Mutating a nanobody against a DUF192 domain-containing protein

The starting design was a 117-residue nanobody (VHH), modelled against a short helix and neighbouring loops of a DUF192 domain-containing protein from Lentisphaerota. Nothing here was measured experimentally; both structures and binding effects are computational predictions.

Target sequence, possibly one domain of the protein: MKKILCLVLLLCLAGFAGEGKKARPQYWPLQIGEIFFARLELALNDSERSRGLMHRRELAEDQGMIFVFPQERVLRFWMKNTPLPLDVIFVNRQGVVVAAVHMPPEPPQQPGESDLEYESRLPTYSSGAAAQIAQELRSGMVSQLGLQAGDKISLDIEQLLSLINEE

Starting nanobody: QVQLQESGGGLVQAGGSLRLSCKASGIPLEYPRMTWYRQAPGKERELVALIFSDGNANTVDSVKGRFTISRDNVQNTVYLEMNNLKPEDTAVYYCNAMDLDTNKHYWGQGTQVTVSS

The two are predicted to dock like this:
Amino acid sequence: MKKILCLVLLLCLAGFAGEGKKARPQYWPLQIGEIFFARLELALNDSERSRGLMHRRELAEDQGMIFVFPQERVLRFWMKNTPLPLDVIFVNRQGVVVAAVHMPPEPPQQPGESDLEYESRLPTYSSGAAAQIAQELRSGMVSQLGLQAGDKISLDIEQLLSLINEE
Amino acid sequence: QVQLQESGGGLVQAGGSLRLSCKASGIPLEYPRMTWYRQAPGKERELVALIFSDGNANTVDSVKGRFTISRDNVQNTVYLEMNNLKPEDTAVYYCNAMDLDTNKHYWGQGTQVTVSS
């Protein structure tokens, strides 16, 4: 009967404007189909994007990571140091899915295996077309959501891009 | 159809230099991961150097400071500059391209490098 609209406001620091102290959100909330991802972590710079979900041992259904790139281009991901199986969704600047793929884990780096040897055997997972946003989600999520190329995701891409400039 | 052709091998005295070339056709070189391997008689093939599609280049520790991988996207050619060659560098050197979209590997036929003492 009663509908409660929970408005999540971005907290700003009171007093003087300190750009490096601002409340970059910890998470980016995102609705895709029937699922609300309340806890998508943000990857907004080269370091965060390169780390991704490395070393994570678990991921809840509403968790994942949204990767924001400053330029639209073909994106290529790998499963370096990533023991969790993941799904990835590549989205262009218009919010259209260009690719959605499953990424199984690879055997971990072995004792005596150099970084170069390890990296040389890793497959890559490509957007195949220009994308600006990627979301890494719990394995099976692409199938559960019925996502395919051409689907539209409701994203405030300009807001996401504005976060890159605040690093 | 992707084809790779190595050249520049030969006989050289220890301390000498060679530059290997790998000419690619059927794929622009900024798309794949490009790798040099070598295989000495009676040994398994081993990684030597690689260059990623973004131009990031690395060599294995055993040749660090002596070998350099590079590419020329206009000539569609990858190079292996080999300096201060040692008898243990004697091997057939192979060029490999890995298509980053399909993960398919393409191999050249190899070029022999022989380093005499």

Numbering runs sequentially along each chain and follows no antibody scheme. In the nanobody's CDR1, R33 hydrogen-bonded to the backbone of target E119, S120 and L122, where the helix gives way to a loop. Framework residue L47 lay against target L116, E117 and S120, and L50 and N58 of CDR2 also gathered around target L116.

CDR3 covered the loops. Its L100 rested on target R76 and made a backbone hydrogen bond to target T124. Binder D101 formed a salt bridge with target R76 and both touched and hydrogen-bonded to target S126, while binder N103 sat on target P123 and bonded to the backbone of target T124. Each trial mutated the best design so far, which I call the template.

Trial 1. In F52I+L100F, the old F52 had only grazed target E119, while L100 had contacted target R76 and T124. I'd call the pair a heavy loser for predicted binding, and the template stayed. The variant could not be placed reliably on the target, and this trial alone could not say which mutation was responsible.

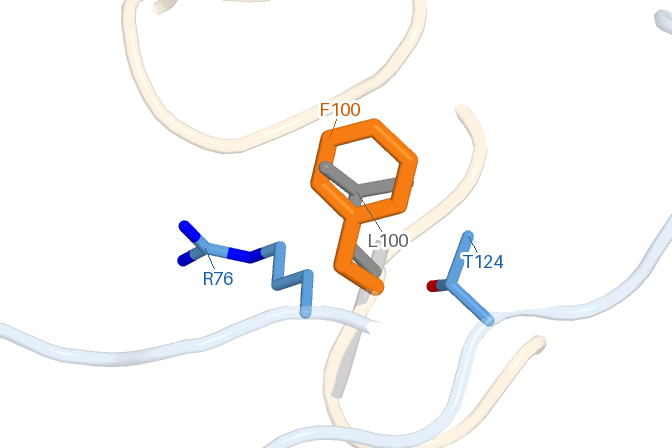
L100F beside target R76 and T124, with the old side chain in gray, the new one in orange and target residues in blue. In every panel, a dashed line is a polar contact in that particular model; the text goes by what most predictions agree on, which may be fewer bonds.

Trial 2. R33M replaced the arginine bonded to the backbone of target E119, S120 and L122. Due to this mutation, the predicted interaction was badly undermined, and the change was dropped. No dependable pose emerged. The end of a helix typically exposes carbonyl oxygens, which suit arginine's hydrogen-bond donors; methionine has length but no such donors, and that was probably the trouble.

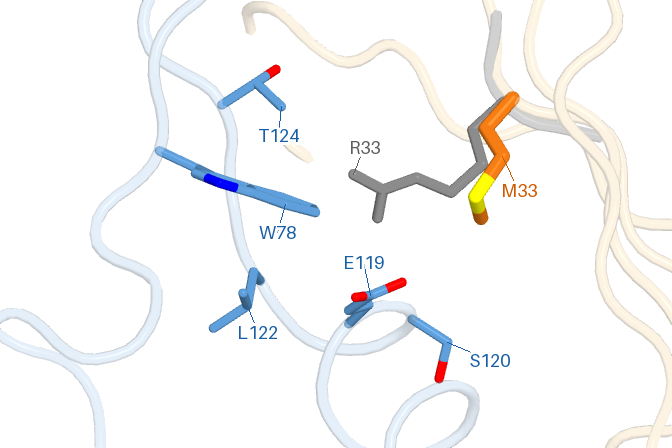
R33M laid onto the template's pose, near target E119, S120 and L122.

Trial 3. F52I+H105R changed the phenylalanine that brushed target E119 and a CDR3 histidine with no lasting target contact. Relative to the template, predicted binding improved, and both mutations were carried forward. R105 hydrogen-bonded to the backbone of target S120, I52 made no steady contact, and binder L47 lost its packing on S120. I suspect arginine's longer reach helped, although the two mutations were not separated.

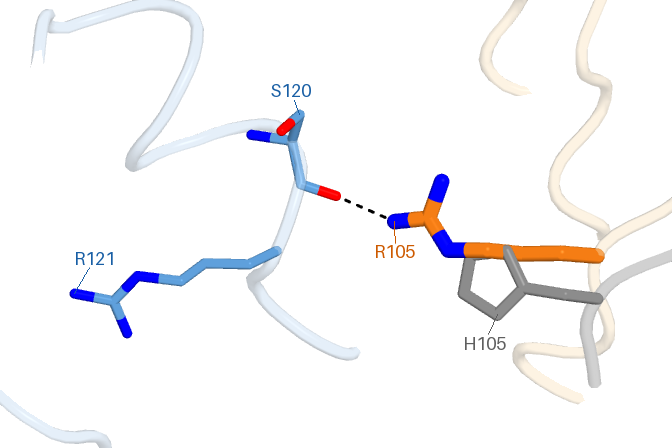
H105R with target S120 and R121.

Trial 4. L100F, alone this time, altered the leucine lying on target R76 and bonded through its backbone to target T124. The binder's modelled grip was thereby greatly loosened, and the template was kept. There was no trustworthy pose to inspect, but a broad, rigid ring may fit poorly where leucine sat. This mutation could have been enough to explain trial 1.

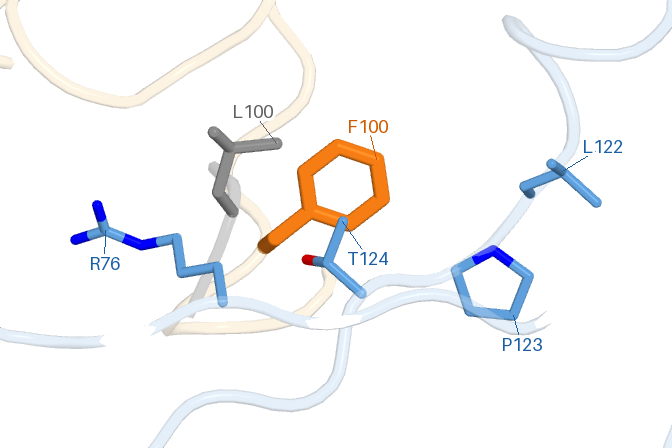
L100F laid onto the template's pose, among target R76, L122, P123 and T124.

Trial 5. D101L put leucine in place of the aspartate that paired with target R76 and hydrogen-bonded to target S126. On the prediction, I'd call it a loser by a wide margin, and it was not kept. The complex had no well-defined arrangement. Leucine resembles aspartate in shape but can make neither polar interaction, so shape alone was apparently insufficient.

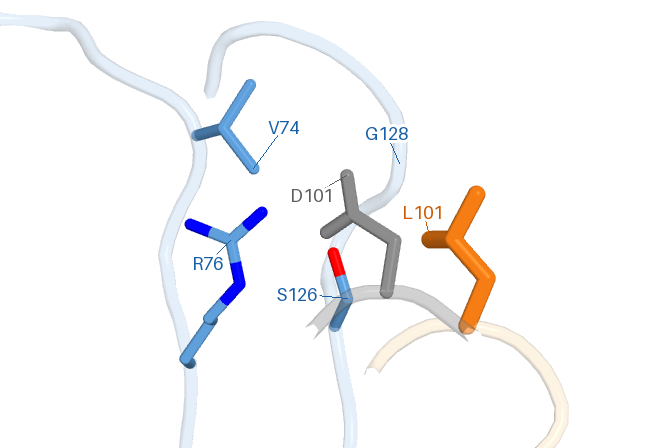
D101L with target V74, R76 and S126.

Trial 6. D101E+R105V lengthened the acid facing target R76 and S126 and replaced the arginine bonded to target S120. With these mutations the computed interaction was severely weakened, and the template stood. No reliable pose was found. Glutamate kept the charge but may have misplaced it, while valine's side chain cannot donate a hydrogen bond; either could have done the damage.

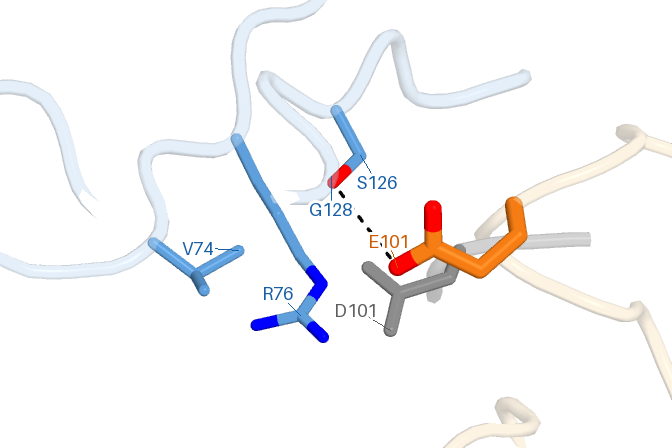
D101E with target V74, R76 and S126.

Trial 7. R33S+L100I changed the arginine at the backbone of target E119, S120 and L122, along with the leucine on target R76. Against the template, predicted binding deteriorated sharply, and neither mutation was retained. The binder's position became uncertain. Serine was probably too short to reach arginine's partners, but its effect could not be disentangled from isoleucine's.

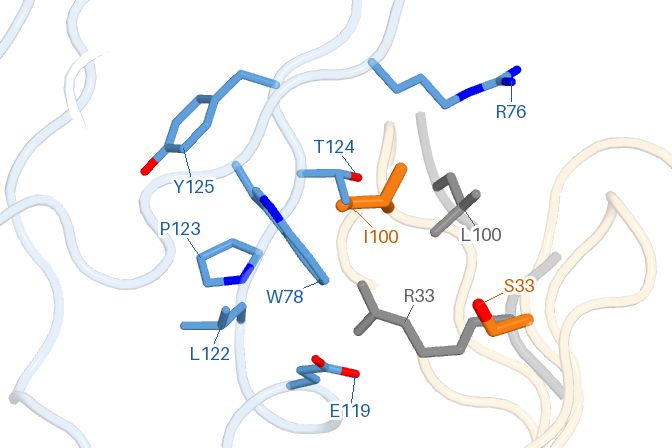
R33S+L100I laid onto the template's pose, near target R76, E119, L122 and T124.

Trial 8. R33P altered the same backbone-bonding arginine in CDR1. The predicted grip on the target slackened greatly, and the mutation was discarded. No convincing pose remained. Proline has no hydrogen-bond donor, so the likely cause was the one suggested for methionine, perhaps compounded by strain in the binder's own backbone.

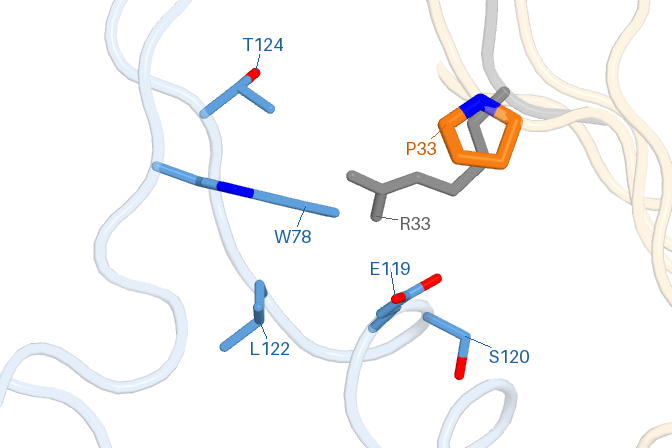
R33P laid onto the template's pose, near target E119, S120 and L122.

Trial 9. R105S exchanged the arginine bonded to the backbone of target S120 for a small polar residue. I'd call it a major loser for modelled binding, and the template held. The variant had no reliable placement. Serine can donate a hydrogen bond, but presumably not across the distance that arginine spanned.

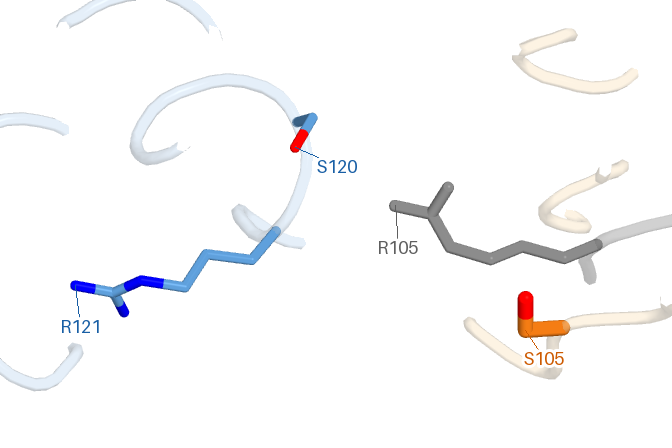
R105S with target S120 and R121.

Trial 10. R105A trimmed that same partner of target S120 to a methyl group. As a result, the predicted interaction was deeply undermined, and R105 stayed. Again no pose could be trusted. Together with serine, alanine suggested that this template needed a long donor here. The hydrogen bond may not be the whole story, since the starting design, with H105 and F52, had docked without it.

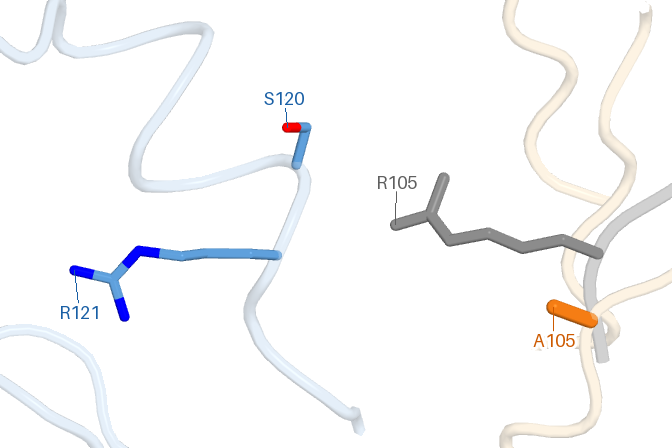
R105A with target S120 and R121.

Trial 11. D101Y placed an aromatic ring where aspartate had engaged target R76 and S126. Compared with the template, computed binding fell steeply, and the mutation was set aside. New contacts could not be assigned with confidence. Tyrosine offers a hydroxyl, but it is bulky and, like leucine, uncharged, which pointed to a preference for a compact acid.

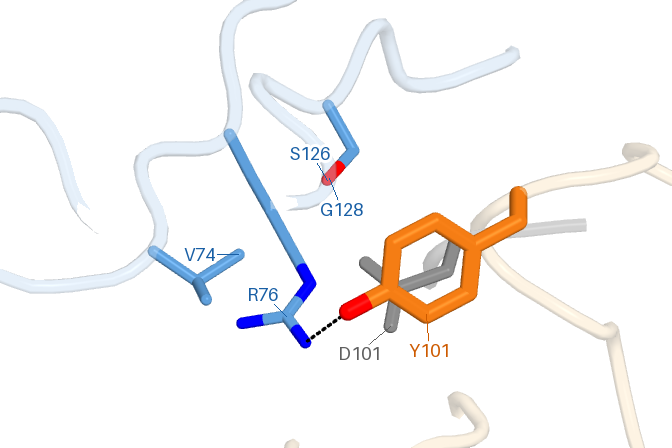
D101Y with target V74, R76 and S126.

Trial 12. R33T put a short, branched alcohol in place of the arginine bonded to target E119, S120 and L122. The binder's expected hold became far looser, leaving the template unchanged. No settled pose resulted. Like methionine, serine and proline, threonine lacks a guanidinium group that can reach several backbone oxygens at once, the simplest explanation for the whole series.

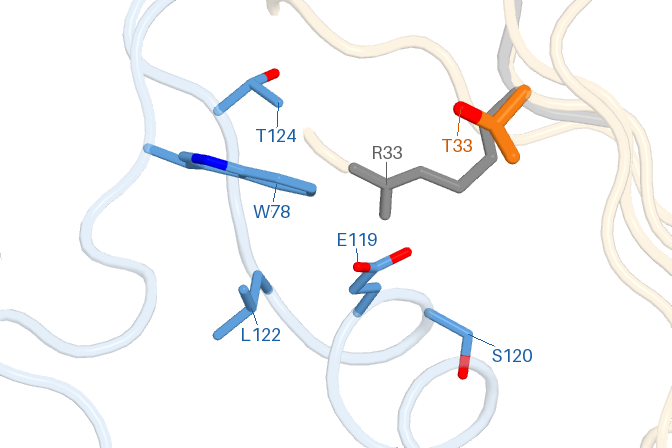
R33T laid onto the template's pose, near target E119, S120 and L122.

Trial 13. L50M changed a CDR2 leucine that, in the current template, lay against target L116 and S120. I'd call L50M a winner for predicted binding, and it joined the template. Methionine touched the same residues, so the contacts alone did not explain the gain. Its flexible, unbranched chain may have settled more comfortably against the helix while keeping the patch hydrophobic.

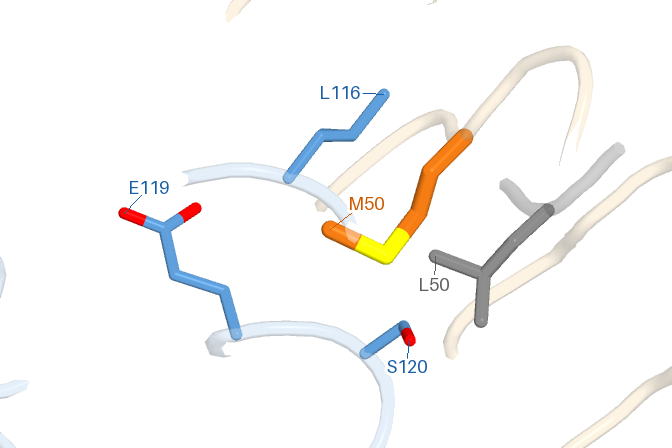
L50M with target L116, E119 and S120.

Trial 14. T59A+L100F changed a CDR2 threonine that just skimmed target L116 and the leucine contacting target R76 and T124. Owing to the pair, the modelled interaction was strongly undermined, and both were dropped. No dependable pose was obtained. L100F was the likelier cause, having produced a similar result alone in trial 4.

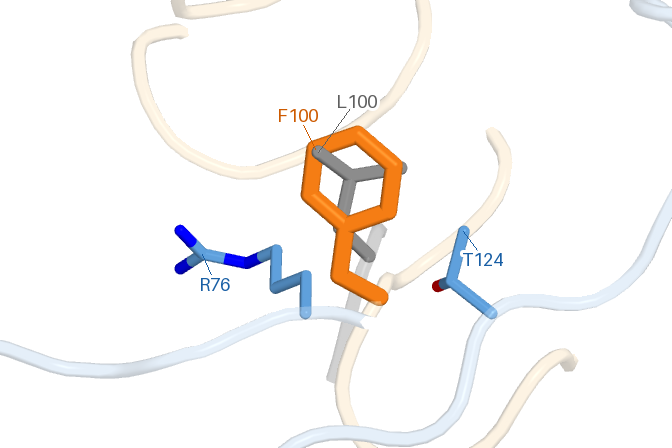
L100F with target R76 and T124.

Trial 15. T59A by itself shortened the threonine at the edge of target L116. Relative to the template, predicted binding was about unchanged, so T59 was retained. Alanine made the same glancing contact. Threonine's hydroxyl and methyl groups apparently contributed little, which strengthened the case against L100F in trial 14.

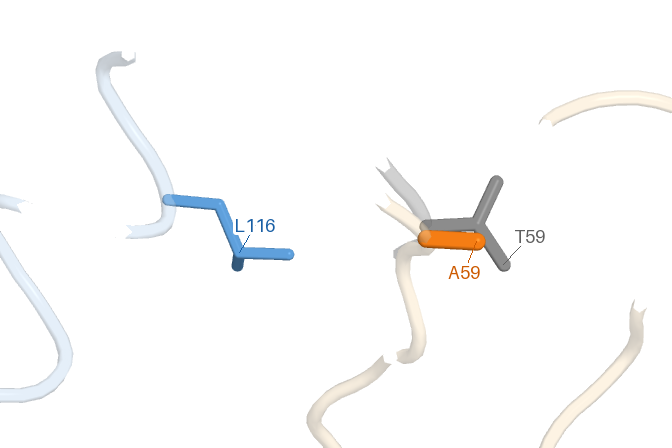
T59A with target L116.

Trial 16. Y31L+L100I altered a CDR1 tyrosine that rested on target K3 in this template, plus the leucine on target R76 and T124. The predicted grip was loosened a great deal, and the template stayed. L31 had no steady contact, whereas I100 kept the packing on R76 and the backbone bond to T124. Nearby, binder D101 lost its packing on target S126, and binder N103 lost a hydrogen bond to target T124. Isoleucine branches closer to the backbone and may have shifted CDR3, though losing the tyrosine could also have mattered.

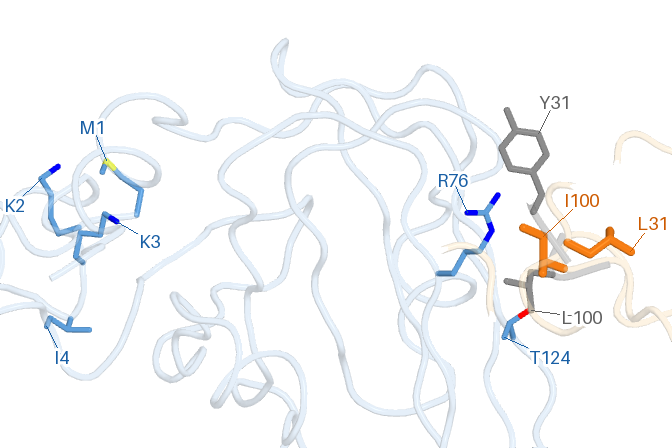
Y31L+L100I with target K3, R76 and T124.

Trial 17. In I52G+D54T, both in CDR2, the isoleucine had lightly brushed target L7 and the aspartate had no persistent contact. I'd call the pair a big loser for computed binding, and it was not carried forward. Neither new residue contacted the target steadily, so the contacts left the loss unexplained. Glycine's flexibility or the missing aspartate might have changed the loop's shape.

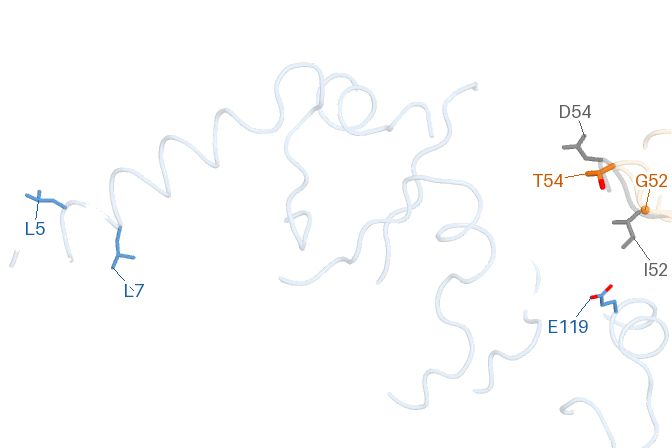
I52G+D54T with target L5, L7 and E119.

Trial 18. Y31R+N58R substituted arginines for the tyrosine on target K3 and the asparagine against target L116. Due to these mutations, the predicted interaction was reinforced, and both entered the template. R58 kept the packing on L116 and added a salt bridge with target E119, while R31 only grazed target R76. Arginine plausibly suited position 58 because its aliphatic stem could lie on leucine while its tip reached the acid, but neither mutation was tested alone.

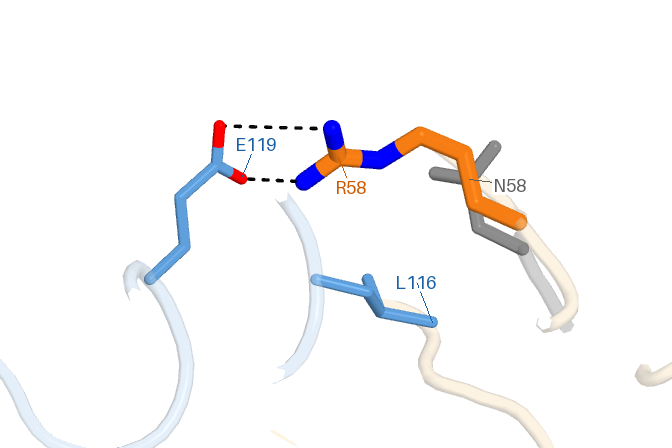
N58R with target L116 and E119.

The best design overall came from trial 18 and carried Y31R+L50M+F52I+N58R+H105R. It was predicted to bind far better than the start, with moderate confidence in its modelled interface.

Final nanobody: QVQLQESGGGLVQAGGSLRLSCKASGIPLERPRMTWYRQAPGKERELVAMIISDGNARTVDSVKGRFTISRDNVQNTVYLEMNNLKPEDTAVYYCNAMDLDTNKRYWGQGTQVTVSS

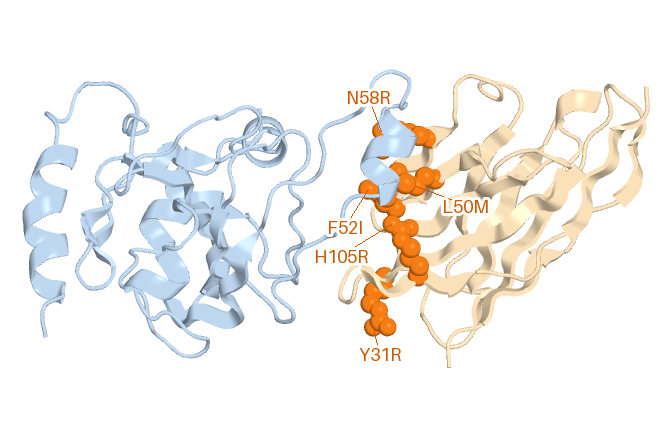
The whole final complex, with the target in pale blue, the binder in pale orange and side chains that differ from the start as orange spheres.

The predictions favor a binder that offers long hydrogen-bond donors to the backbone at the end of the target helix: R33 for target E119, S120 and L122, and R105 for target S120. Along the helix, they favor hydrophobic packing around target L116 from binder L47 and M50, probably helped by R58 reaching target E119. On the loops, they favor leucine at binder position 100 against target R76 and aspartate at 101 for target R76 and S126. Binder N103 also engaged target P123 and T124, but was never varied.

They argue against methionine, proline or threonine at binder position 33, small residues at 105, phenylalanine at 100 and uncharged replacements at 101. R33S, L100I, D101E, R105V, Y31L, I52G and D54T fared poorly but were tried only in pairs, so each is less certain. Position 59 tolerated alanine, yet the result at 52 and 54 cautions against assuming that a residue with little target contact is free to change.